The target is the tRNA threonylcarbamoyladenosine biosynthesis protein TsaE from Flavobacteriaceae.

Target sequence: MTLVYTLEDLPDVAKKLISNIKHKIILFDASMGTGKTTLIKEICKQLGVQDVISSPTYSLVNEYKSNNGLIYHFDFYRIENEEEAYHIGFEEYLDSDAWVFIEWPDKIANLLPENVSKVKIDLLENQKRSLSYN

Starting antibody Fv, numbered sequentially along each chain: VH: EVQLVESGGGLVQPGGSLRLSCAASGFTSNKSFMHWVRQAPGKGLEWVASIFLKSGNAYYADSVKGRFTISADTSKNTAYLQMNSLRAEDTAVYYCARQDVTRKSKPRLGMPYWGQGTLVTVSS VL: DIQMTQSPSSLSASVGDRVTITCRASQSFILNLAWYQQKPGKAPKLLIYSSSNLLSGVPSRFSGSRSGTDFTLTISSLQPEDFATYYCQQNANLPITFGQGTKVEIK

Computed backbone of the complex, before any changes:
């Protein structure tokens, strides 16, 4: 499914994504500056998170409390070796019943399970974005 | 039964070298970290180095970087710590520890397996 | 570097007491806290991994919890074999760091 949107449309896009996404483990495949973190913030907001939401700064993962459980937000941008994800217990988070949002998933491709949802964001002209998901 | 046994400790002069060994038995996967952790007499625990057995990638504490080298020989199921340019502050009991990170490991975090340690004394 | 500030450095307690030990992390992390018990002349023994998960074979009187950057080890009813030094350990970032230790002594 593919949507074209501006940042003003983001609440409706996030709501539609949450309603239609098949898996709680979601990979965000997007280049820097496409608004993937902004989309993740809106998804968290729609799920009832009241905390301040930002990309992880010093650890690879943040935790948020939602209406119906926990959300783990990973950012693997700075990872150098895939085993660093093993070291921090990435698979412990996958075995939880939480939402798991993963930025830069290609950095840890060999650790990903089969049952994940993929979200791809591309930057278009005139501040528009294209979102594809399965 | 799972076991880790350290060897190679002893008395050495400042500036000298020593090689520690950690022989492992009862482990079946190379998706594991081997860690060296030391404890100076009467002091707490200090992480020294780690190696991921599958990749061979090594990680070091700043206090030992450039002087110590961690390595592994998977055919002998043994990790090593080559310690060069030893200083008095390197005097400690050196433990090896193992962390398995396979999908089915419990636990996958922390260090559930430890040897009994080998003493390194750096003294004139 | 993530520093782990462990408190208290020592405590005296009687058999049957509830004992609480705290580690405060200098930076936020979630699961990557372990608790170890060490007796004199012995290697550390893992008690708790992933902040709150009891290792198989560890008595249920031990528990771990997290509140923000504070991690707590609790012994609900201290037993004679629990007199030891306890360490927390983080592996959220390199370098791996330990707390300074808490010695639990007989009162």
């Amino acid at each position: 499914m593919t949507l074209v949107y501006t940042l003003e449309d983001l609440p409706d896009v996030a709501k539609k994504l949450i309603s239609n996404i098949k898996h709680k483990i979601i990979l965000f495949d997007a280049s820097m500056g496409t608004g993937k973190t902004t989309l993740i913030k809106e998804i968290c907001k729609q799920l009832g998170v009241q905390d301040v939401i930002s990309s992880p700064t010093y650890s690879l993962v943040n935790e948020y409390k939602s209406n119906n459980g926990l959300i783990y937000h990973f950012d693997f941008y700075r990872i150098e070796n895939e085993e660093e994800a093993y070291h921090i217990g990435f698979e412990e988070y996958l075995d939880s019943d939480a939402w798991v949002f993963i930025e830069w998933p290609d950095k840890i491709a060999n650790l990903l399970p089969e049952n994940v949802s993929k979200v791809k964001i591309d930057l278009l002209e005139n501040q528009k974005r294209s979102l594809s998901y399965n | 039964e799972v076991q880790l046994v350290e060897s190679g400790g002893g008395l050495v002069q400042p500036g000298g070298s020593l090689r520690l060994s950690c022989a492992a038995s009862g482990f079946t996967s190379n998706k594991s970290f081997m860690h060296w952790v030391r404890q100076a007499p009467g002091k707490g625990l200090e992480w020294v180095a780690s190696i991921f057995l599958k990749s061979g990638n090594a990680y070091y504490a700043d206090s030992v970087k450039g002087r110590f080298t961690i390595s592994a020989d998977t055919s002998k199921n043994t990790a090593y710590l080559q310690m060069n340019s030893l200083r008095a502050e390197d005097t400690a009991v050196y433990y090896c520890a193992r962390q398995d990170v396979t999908r089915k490991s419990k636990p996958r975090l922390g260090m559930p397996y430890w040897g009994q340690g080998t003493l390194v004394t750096v003294s004139s | 570097d993530i520093q782990m500030t462990q408190s208290p450095s020592s405590l005296s307690a009687s058999v049957g007491d509830r004992v609480t030990i705290t580690c405060r992390a200098s930076q936020s992390f979630i699961l990557n806290l372990a608790w170890y018990q060490q007796k004199p002349g012995k290697a550390p023994k893992l008690l708790i991994y992933s902040s709150s998960n009891l290792l198989s074979g560890v008595p249920s009187r031990f528990s771990g919890s997290r509140s923000g950057t504070d991690f707590t080890l609790t012994i609900s009813s201290l037993q004679p074999e629990d007199f030891a030094t306890y360490y927390c350990q983080q592996n959220a970032n390199l370098p791996i760091t330990f707390g300074q230790g808490t010695k639990v002594e007989i009162k």

All structures and effects described here are computed predictions, and none has been confirmed by experiment.

What happens when heavy-chain glutamine 99, in CDR-H3, is changed to arginine?

Prediction: Computed affinity is essentially unchanged, and the starting design remains the current lead. The glutamine only grazes target His87, whereas arginine hydrogen-bonds to the backbone of target Tyr86. Losses elsewhere, including a hydrogen bond to target Asn81, may offset that gain.

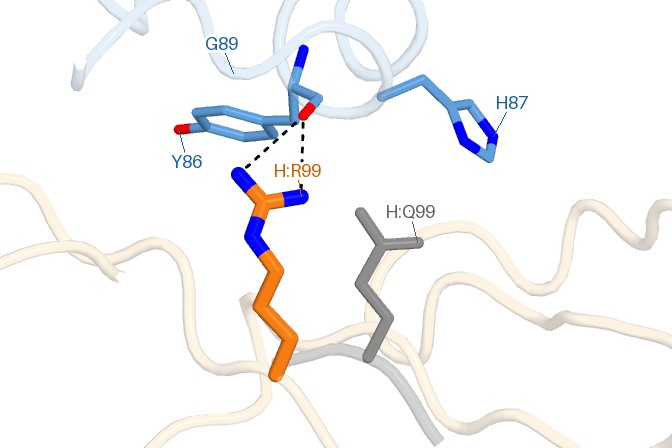
Heavy-chain glutamine 99 to arginine near target Tyr86, His87 and Gly89, with the old side chain gray, the new one orange and target residues blue. The close-ups each come from a single predicted structure, whose polar contacts are dashed; the discussion ignores those that don't recur across predictions.

How does the design respond to heavy-chain serine 55 to aspartate, with light-chain serine 28 to tyrosine and leucine 31 to tyrosine?

Prediction: The calculation strongly disfavors this step and finds no reliable binding pose. In the current lead, heavy-chain Ser55 hydrogen-bonds to target Glu83, light-chain Leu31 rests against target Tyr93, and light-chain Ser28 skims target Ser59. Aspartate could repel Glu83 and the tyrosines could crowd the interface, but neither idea is tested separately.

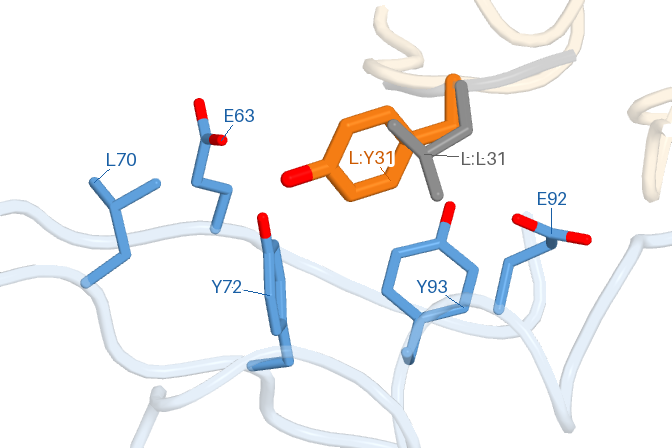
Light-chain leucine 31 to tyrosine, overlaid on the earlier pose, near target Tyr72, Glu92 and Tyr93.

What follows from heavy-chain leucine 109 to serine, with light-chain isoleucine 30 to proline and alanine 92 to isoleucine?

Prediction: Predicted affinity increases, and this becomes the current lead. In CDR-H3, Ser109 trades leucine's packing against target Gly89 and Glu92 for side-chain and backbone hydrogen bonds to Glu92. In CDR-L1, Pro30 loses target Asn62 but still covers Val61, Glu63, Tyr72 and Tyr93. In CDR-L3, Ile92 packs against target Ile88, which alanine scarcely reached. A hydroxyl suits a carboxylate and isoleucine suits a nonpolar neighbor, though the credit cannot be divided.

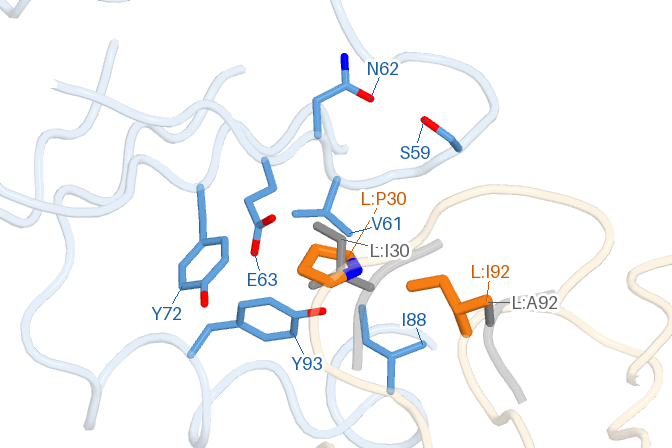
Light-chain isoleucine 30 to proline and alanine 92 to isoleucine near target Val61, Tyr72, Ile88 and Tyr93.

What is the effect of heavy-chain methionine 111 to phenylalanine, in CDR-H3?

Prediction: Computed affinity decreases sharply. Neither residue makes a lasting target contact, and the shifts elsewhere, including a lost hydrogen bond from heavy-chain Lys31 to target Tyr86, do not readily explain the drop. A rigid ring may disturb the loop's support.

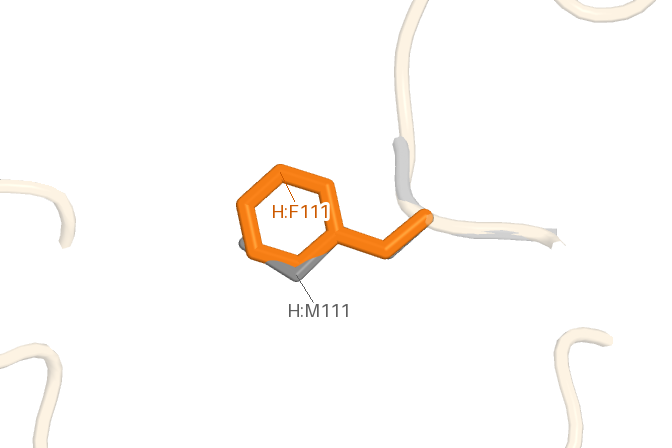
Heavy-chain methionine 111 to phenylalanine, with no target residue close enough to be drawn.

How does heavy-chain asparagine 57 to aspartate fare alongside light-chain leucine 31 to tryptophan?

Prediction: The pair is strongly disfavored by the calculation, and the pose becomes uncertain. Asn57 in CDR-H2 hydrogen-bonds to target Asn81 and Glu83, so aspartate would replace a donor with a negative charge beside an acid. Tryptophan may also be too large where leucine meets target Tyr72 and Tyr93. Either mutation could be responsible.

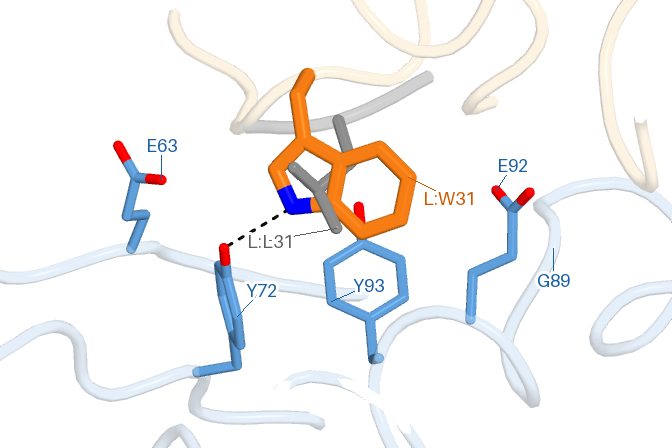
Light-chain leucine 31 to tryptophan near target Tyr72, Glu92 and Tyr93.

What does light-chain phenylalanine 29 to valine do in CDR-L1?

Prediction: The calculation favors it, and it joins the current lead. Phenylalanine has no persistent target contact, valine only brushes target Tyr93, and some hydrogen bonds elsewhere disappear. Contacts therefore do not explain the gain; the smaller residue may let the loop settle better.

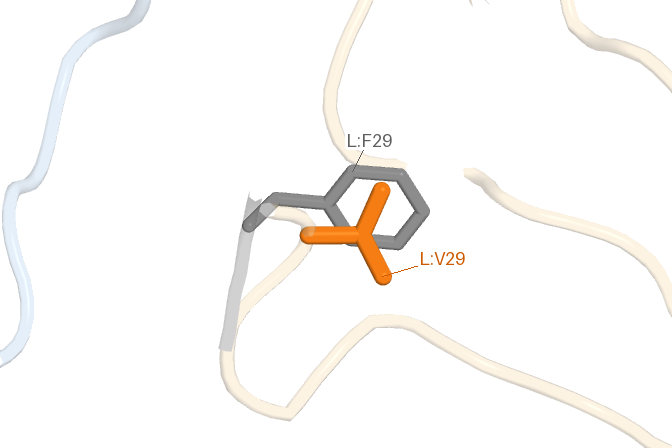
Light-chain phenylalanine 29 to valine, with no target residue near enough to be shown.

In the same loop, what about light-chain asparagine 32 to tyrosine?

Prediction: Predicted affinity decreases greatly. Asparagine hydrogen-bonds to target Tyr93 and the backbone of target Ile88. Tyrosine packs against target Glu92 and Tyr93 but makes neither bond, and its neighbors Pro30 and Leu31 each lose a packing partner. The site seems to suit a compact polar group.

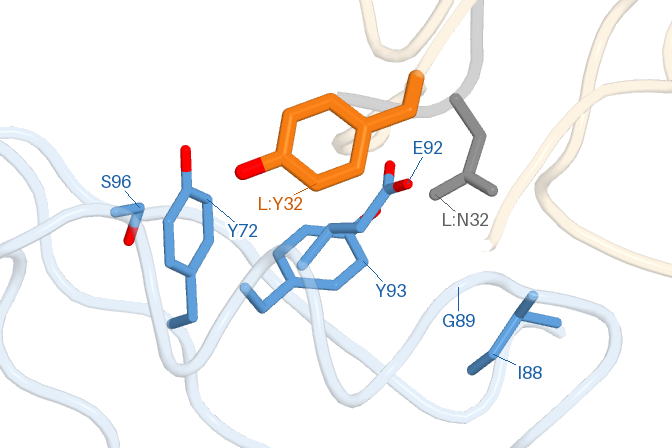
Light-chain asparagine 32 to tyrosine near target Ile88, Glu92 and Tyr93.

What results from heavy-chain phenylalanine 33 to tryptophan with light-chain proline 30 to glutamine?

Prediction: This step is heavily disfavored by the calculation. In CDR-H1, tryptophan keeps phenylalanine's contacts with target Glu83 and His87 but loses Tyr86, as does nearby heavy-chain Lys31. Glutamine adds hydrogen bonding around target Val61 and Glu63 but gives up proline's packing against Tyr72. The new bonds apparently cannot make up for lost contact with the two rings.

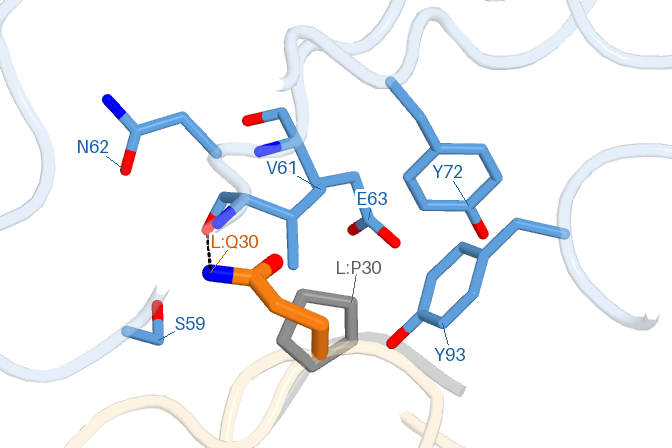
Light-chain proline 30 to glutamine near target Val61, Glu63, Tyr72 and Tyr93.

How does light-chain leucine 31 to asparagine perform?

Prediction: Modelled affinity decreases. Asparagine retains the packing and backbone hydrogen bond with target Tyr93, but hydrogen-bonds to target Tyr72 instead of packing against it. Light-chain Pro30 also loses Tyr72, suggesting that nonpolar cover serves this ring better than a polar partner.

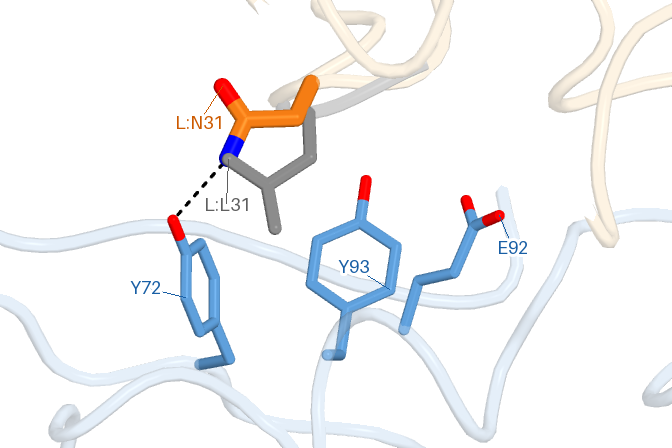
Light-chain leucine 31 to asparagine near target Tyr72, Glu92 and Tyr93.

What comes of heavy-chain tyrosine 59 to aspartate together with arginine 108 to histidine?

Prediction: The calculation disfavors the pair. Asp59 in CDR-H2 loses tyrosine's hydrogen bond to target Glu83. His108 in CDR-H3 keeps arginine's packing and backbone bond but lacks its salt bridges to target Glu91 and Asp95. Both mutations plausibly match this acidic surface less well.

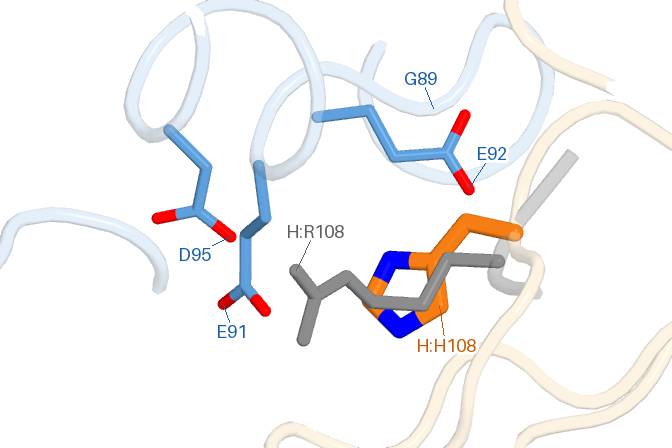
Heavy-chain arginine 108 to histidine near target Glu91, Glu92 and Asp95.

What happens with heavy-chain arginine 108 to lysine and light-chain asparagine 93 to tyrosine?

Prediction: Predicted affinity increases, and both mutations enter the current lead. Lysine also lacks arginine's salt bridges, so these appear dispensable, but it retains a positive charge, the packing against target Glu91 and Glu92, and the backbone bond to Glu92. In CDR-L3, the larger tyrosine lies against target Ser59, which asparagine hardly reached. Either mutation may supply the gain.

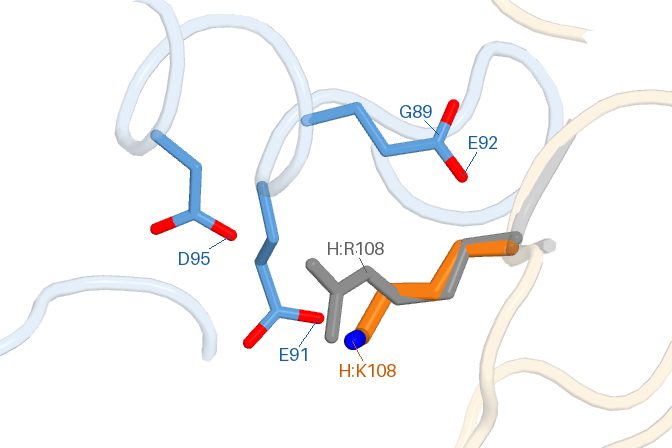
Heavy-chain arginine 108 to lysine near target Glu91, Glu92 and Asp95.

How does the design take heavy-chain phenylalanine 52 to methionine with light-chain leucine 31 to phenylalanine?

Prediction: Computed affinity decreases. Met52 in CDR-H2 packs against target Glu83, as phenylalanine does. Light-chain Phe31 keeps leucine's contacts and adds target Glu92 and Ser96. The contacts leave this result unexplained, and show that touching more of the target need not help.

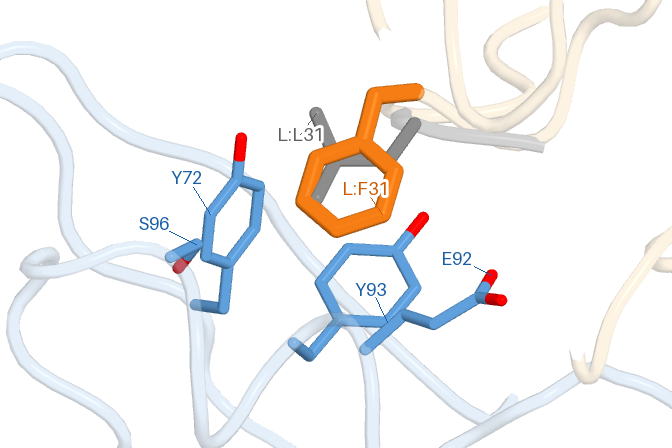
Light-chain leucine 31 to phenylalanine near target Tyr72, Glu92, Tyr93 and Ser96.

What is the outcome of heavy-chain lysine 31 to aspartate and serine 109 to histidine, plus light-chain serine 50 to glycine?

Prediction: The calculation strongly disfavors them. Asp31 in CDR-H1 loses lysine's hydrogen bond and packing with target Tyr86. His109 still bonds to target Glu92, but no longer through the backbone, and Gly50 in CDR-L2 drops a marginal contact with that glutamate. These losses, and extra negative charge facing an acidic target, may all contribute.

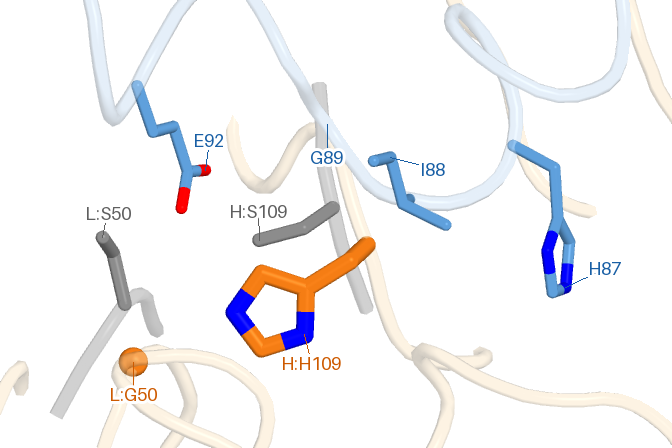
Heavy-chain serine 109 to histidine and light-chain serine 50 to glycine near target Ile88, Gly89 and Glu92.

What about heavy-chain phenylalanine 52 to tyrosine with light-chain leucine 94 to phenylalanine?

Prediction: Predicted affinity stays about level, and the current lead is kept. Tyr52 packs against target Tyr86 as well as Glu83, and Phe94 in CDR-L3 makes fuller contact with target His87 than leucine does. Heavy-chain Lys31 loses its hydrogen bond to Tyr86, perhaps cancelling the benefit.

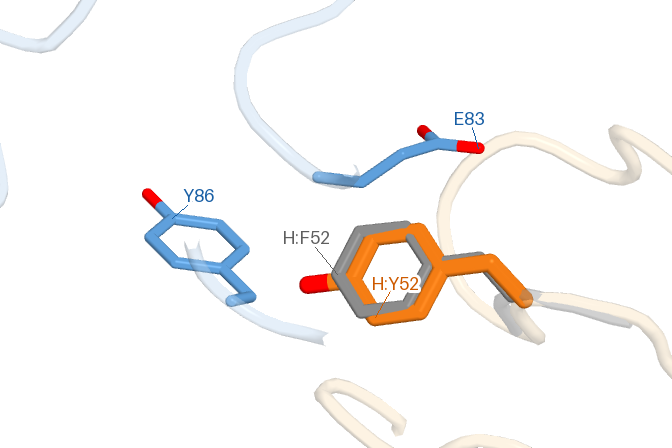
Heavy-chain phenylalanine 52 to tyrosine near target Glu83 and Tyr86.

What follows from heavy-chain arginine 103 to glutamate, with light-chain leucine 31 to phenylalanine and tyrosine 93 to serine?

Prediction: This step is disfavored by the calculation. The charge reversal in CDR-H3 removes a salt bridge to target Glu91 and a hydrogen bond to the backbone of target Asn110. Serine loses tyrosine's contact with target Ser59. Phe31 again reaches target Glu92 but loses its backbone bond to target Tyr93. Like-charge repulsion is one plausible cause among several.

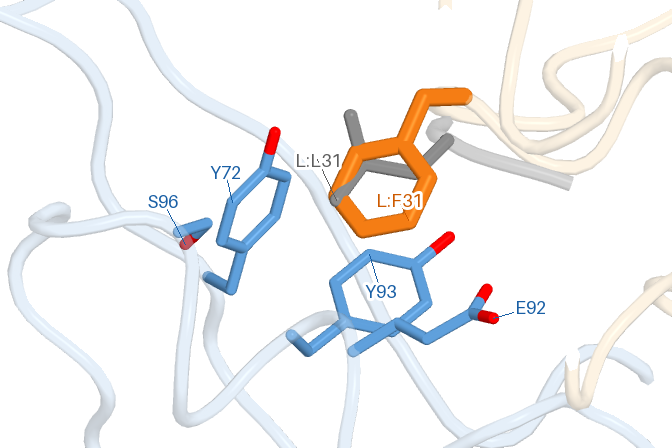
Light-chain leucine 31 to phenylalanine beside target Tyr72, Glu92, Tyr93 and Ser96.

How do heavy-chain asparagine 57 to tyrosine, light-chain tyrosine 93 to threonine and light-chain leucine 94 to glutamine fare together?

Prediction: Modelled affinity decreases steeply. Tyr57 loses asparagine's hydrogen bond and packing with target Glu83, and heavy-chain Tyr59 loses its bond to Glu83 too. Thr93 no longer contacts target Ser59, while Gln94, like leucine, only skims target His87. The weakened network around Glu83 is a likely contributor.

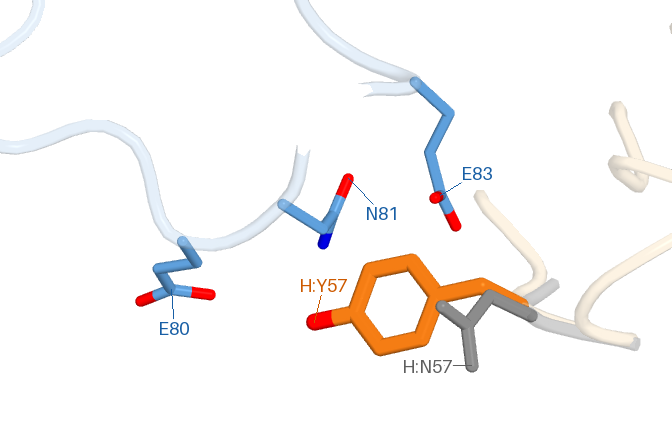
Heavy-chain asparagine 57 to tyrosine near target Glu80, Asn81 and Glu83.

What is the effect of heavy-chain serine 109 to tyrosine, with light-chain asparagine 32 to leucine and isoleucine 96 to alanine?

Prediction: The calculation strongly disfavors the combination. Tyr109 and Leu32 both pack against target Gly89, but they give up hydrogen bonding to target Glu92 and to target Ile88 and Tyr93, respectively. Ala96 in CDR-L3 loses isoleucine's contact with target His87. Bulk seems a poor substitute for these polar contacts, although the mutations are not separated.

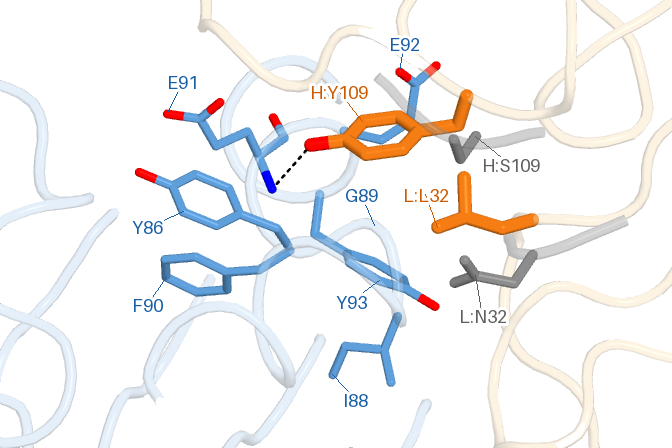
Heavy-chain serine 109 to tyrosine and light-chain asparagine 32 to leucine near target Ile88, Gly89, Glu92 and Tyr93.

The best design overall carries heavy-chain Lys108 and Ser109 with light-chain Val29, Pro30, Ile92 and Tyr93. Its predicted affinity is far above that of the start, and its interface is modelled with confidence.

Final sequence: VH: EVQLVESGGGLVQPGGSLRLSCAASGFTSNKSFMHWVRQAPGKGLEWVASIFLKSGNAYYADSVKGRFTISADTSKNTAYLQMNSLRAEDTAVYYCARQDVTRKSKPKSGMPYWGQGTLVTVSS VL: DIQMTQSPSSLSASVGDRVTITCRASQSVPLNLAWYQQKPGKAPKLLIYSSSNLLSGVPSRFSGSRSGTDFTLTISSLQPEDFATYYCQQNIYLPITFGQGTKVEIK

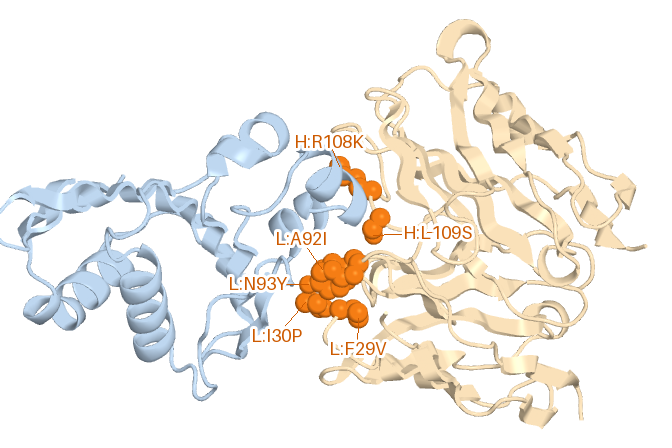
The final complex, with the target pale blue, the binder pale orange and side chains that differ from the start as orange spheres.

Against this target, the predictions favor hydrogen-bond donors and positive charge facing the acidic residues. Heavy-chain Ser55, Asn57 and Tyr59 surround target Glu83, while heavy-chain Arg103, Lys108 and Ser109 engage target Glu91 and Glu92. Light-chain Arg66 pairs with target Glu63.

The target's rings and nonpolar residues appear to want closely fitted packing. Heavy-chain Lys31, Phe33 and Val101 cover target Tyr86, and heavy-chain Phe33 and light-chain Ile96 meet target His87. Light-chain Pro30 and Leu31 cover target Tyr72 and Tyr93, light-chain Ile92 meets target Ile88, and light-chain Tyr93 reaches target Ser59. Small, polar light-chain Asn32 supplies hydrogen bonds to target Ile88 and Tyr93.

The predictions argue against new acidic side chains and against replacing light-chain Leu31 or Asn32 with aromatic rings, though much of that evidence comes from combined mutations. Positions with little target contact matter as well: the calculation prefers valine to phenylalanine at light-chain 29, and methionine to phenylalanine at heavy-chain 111.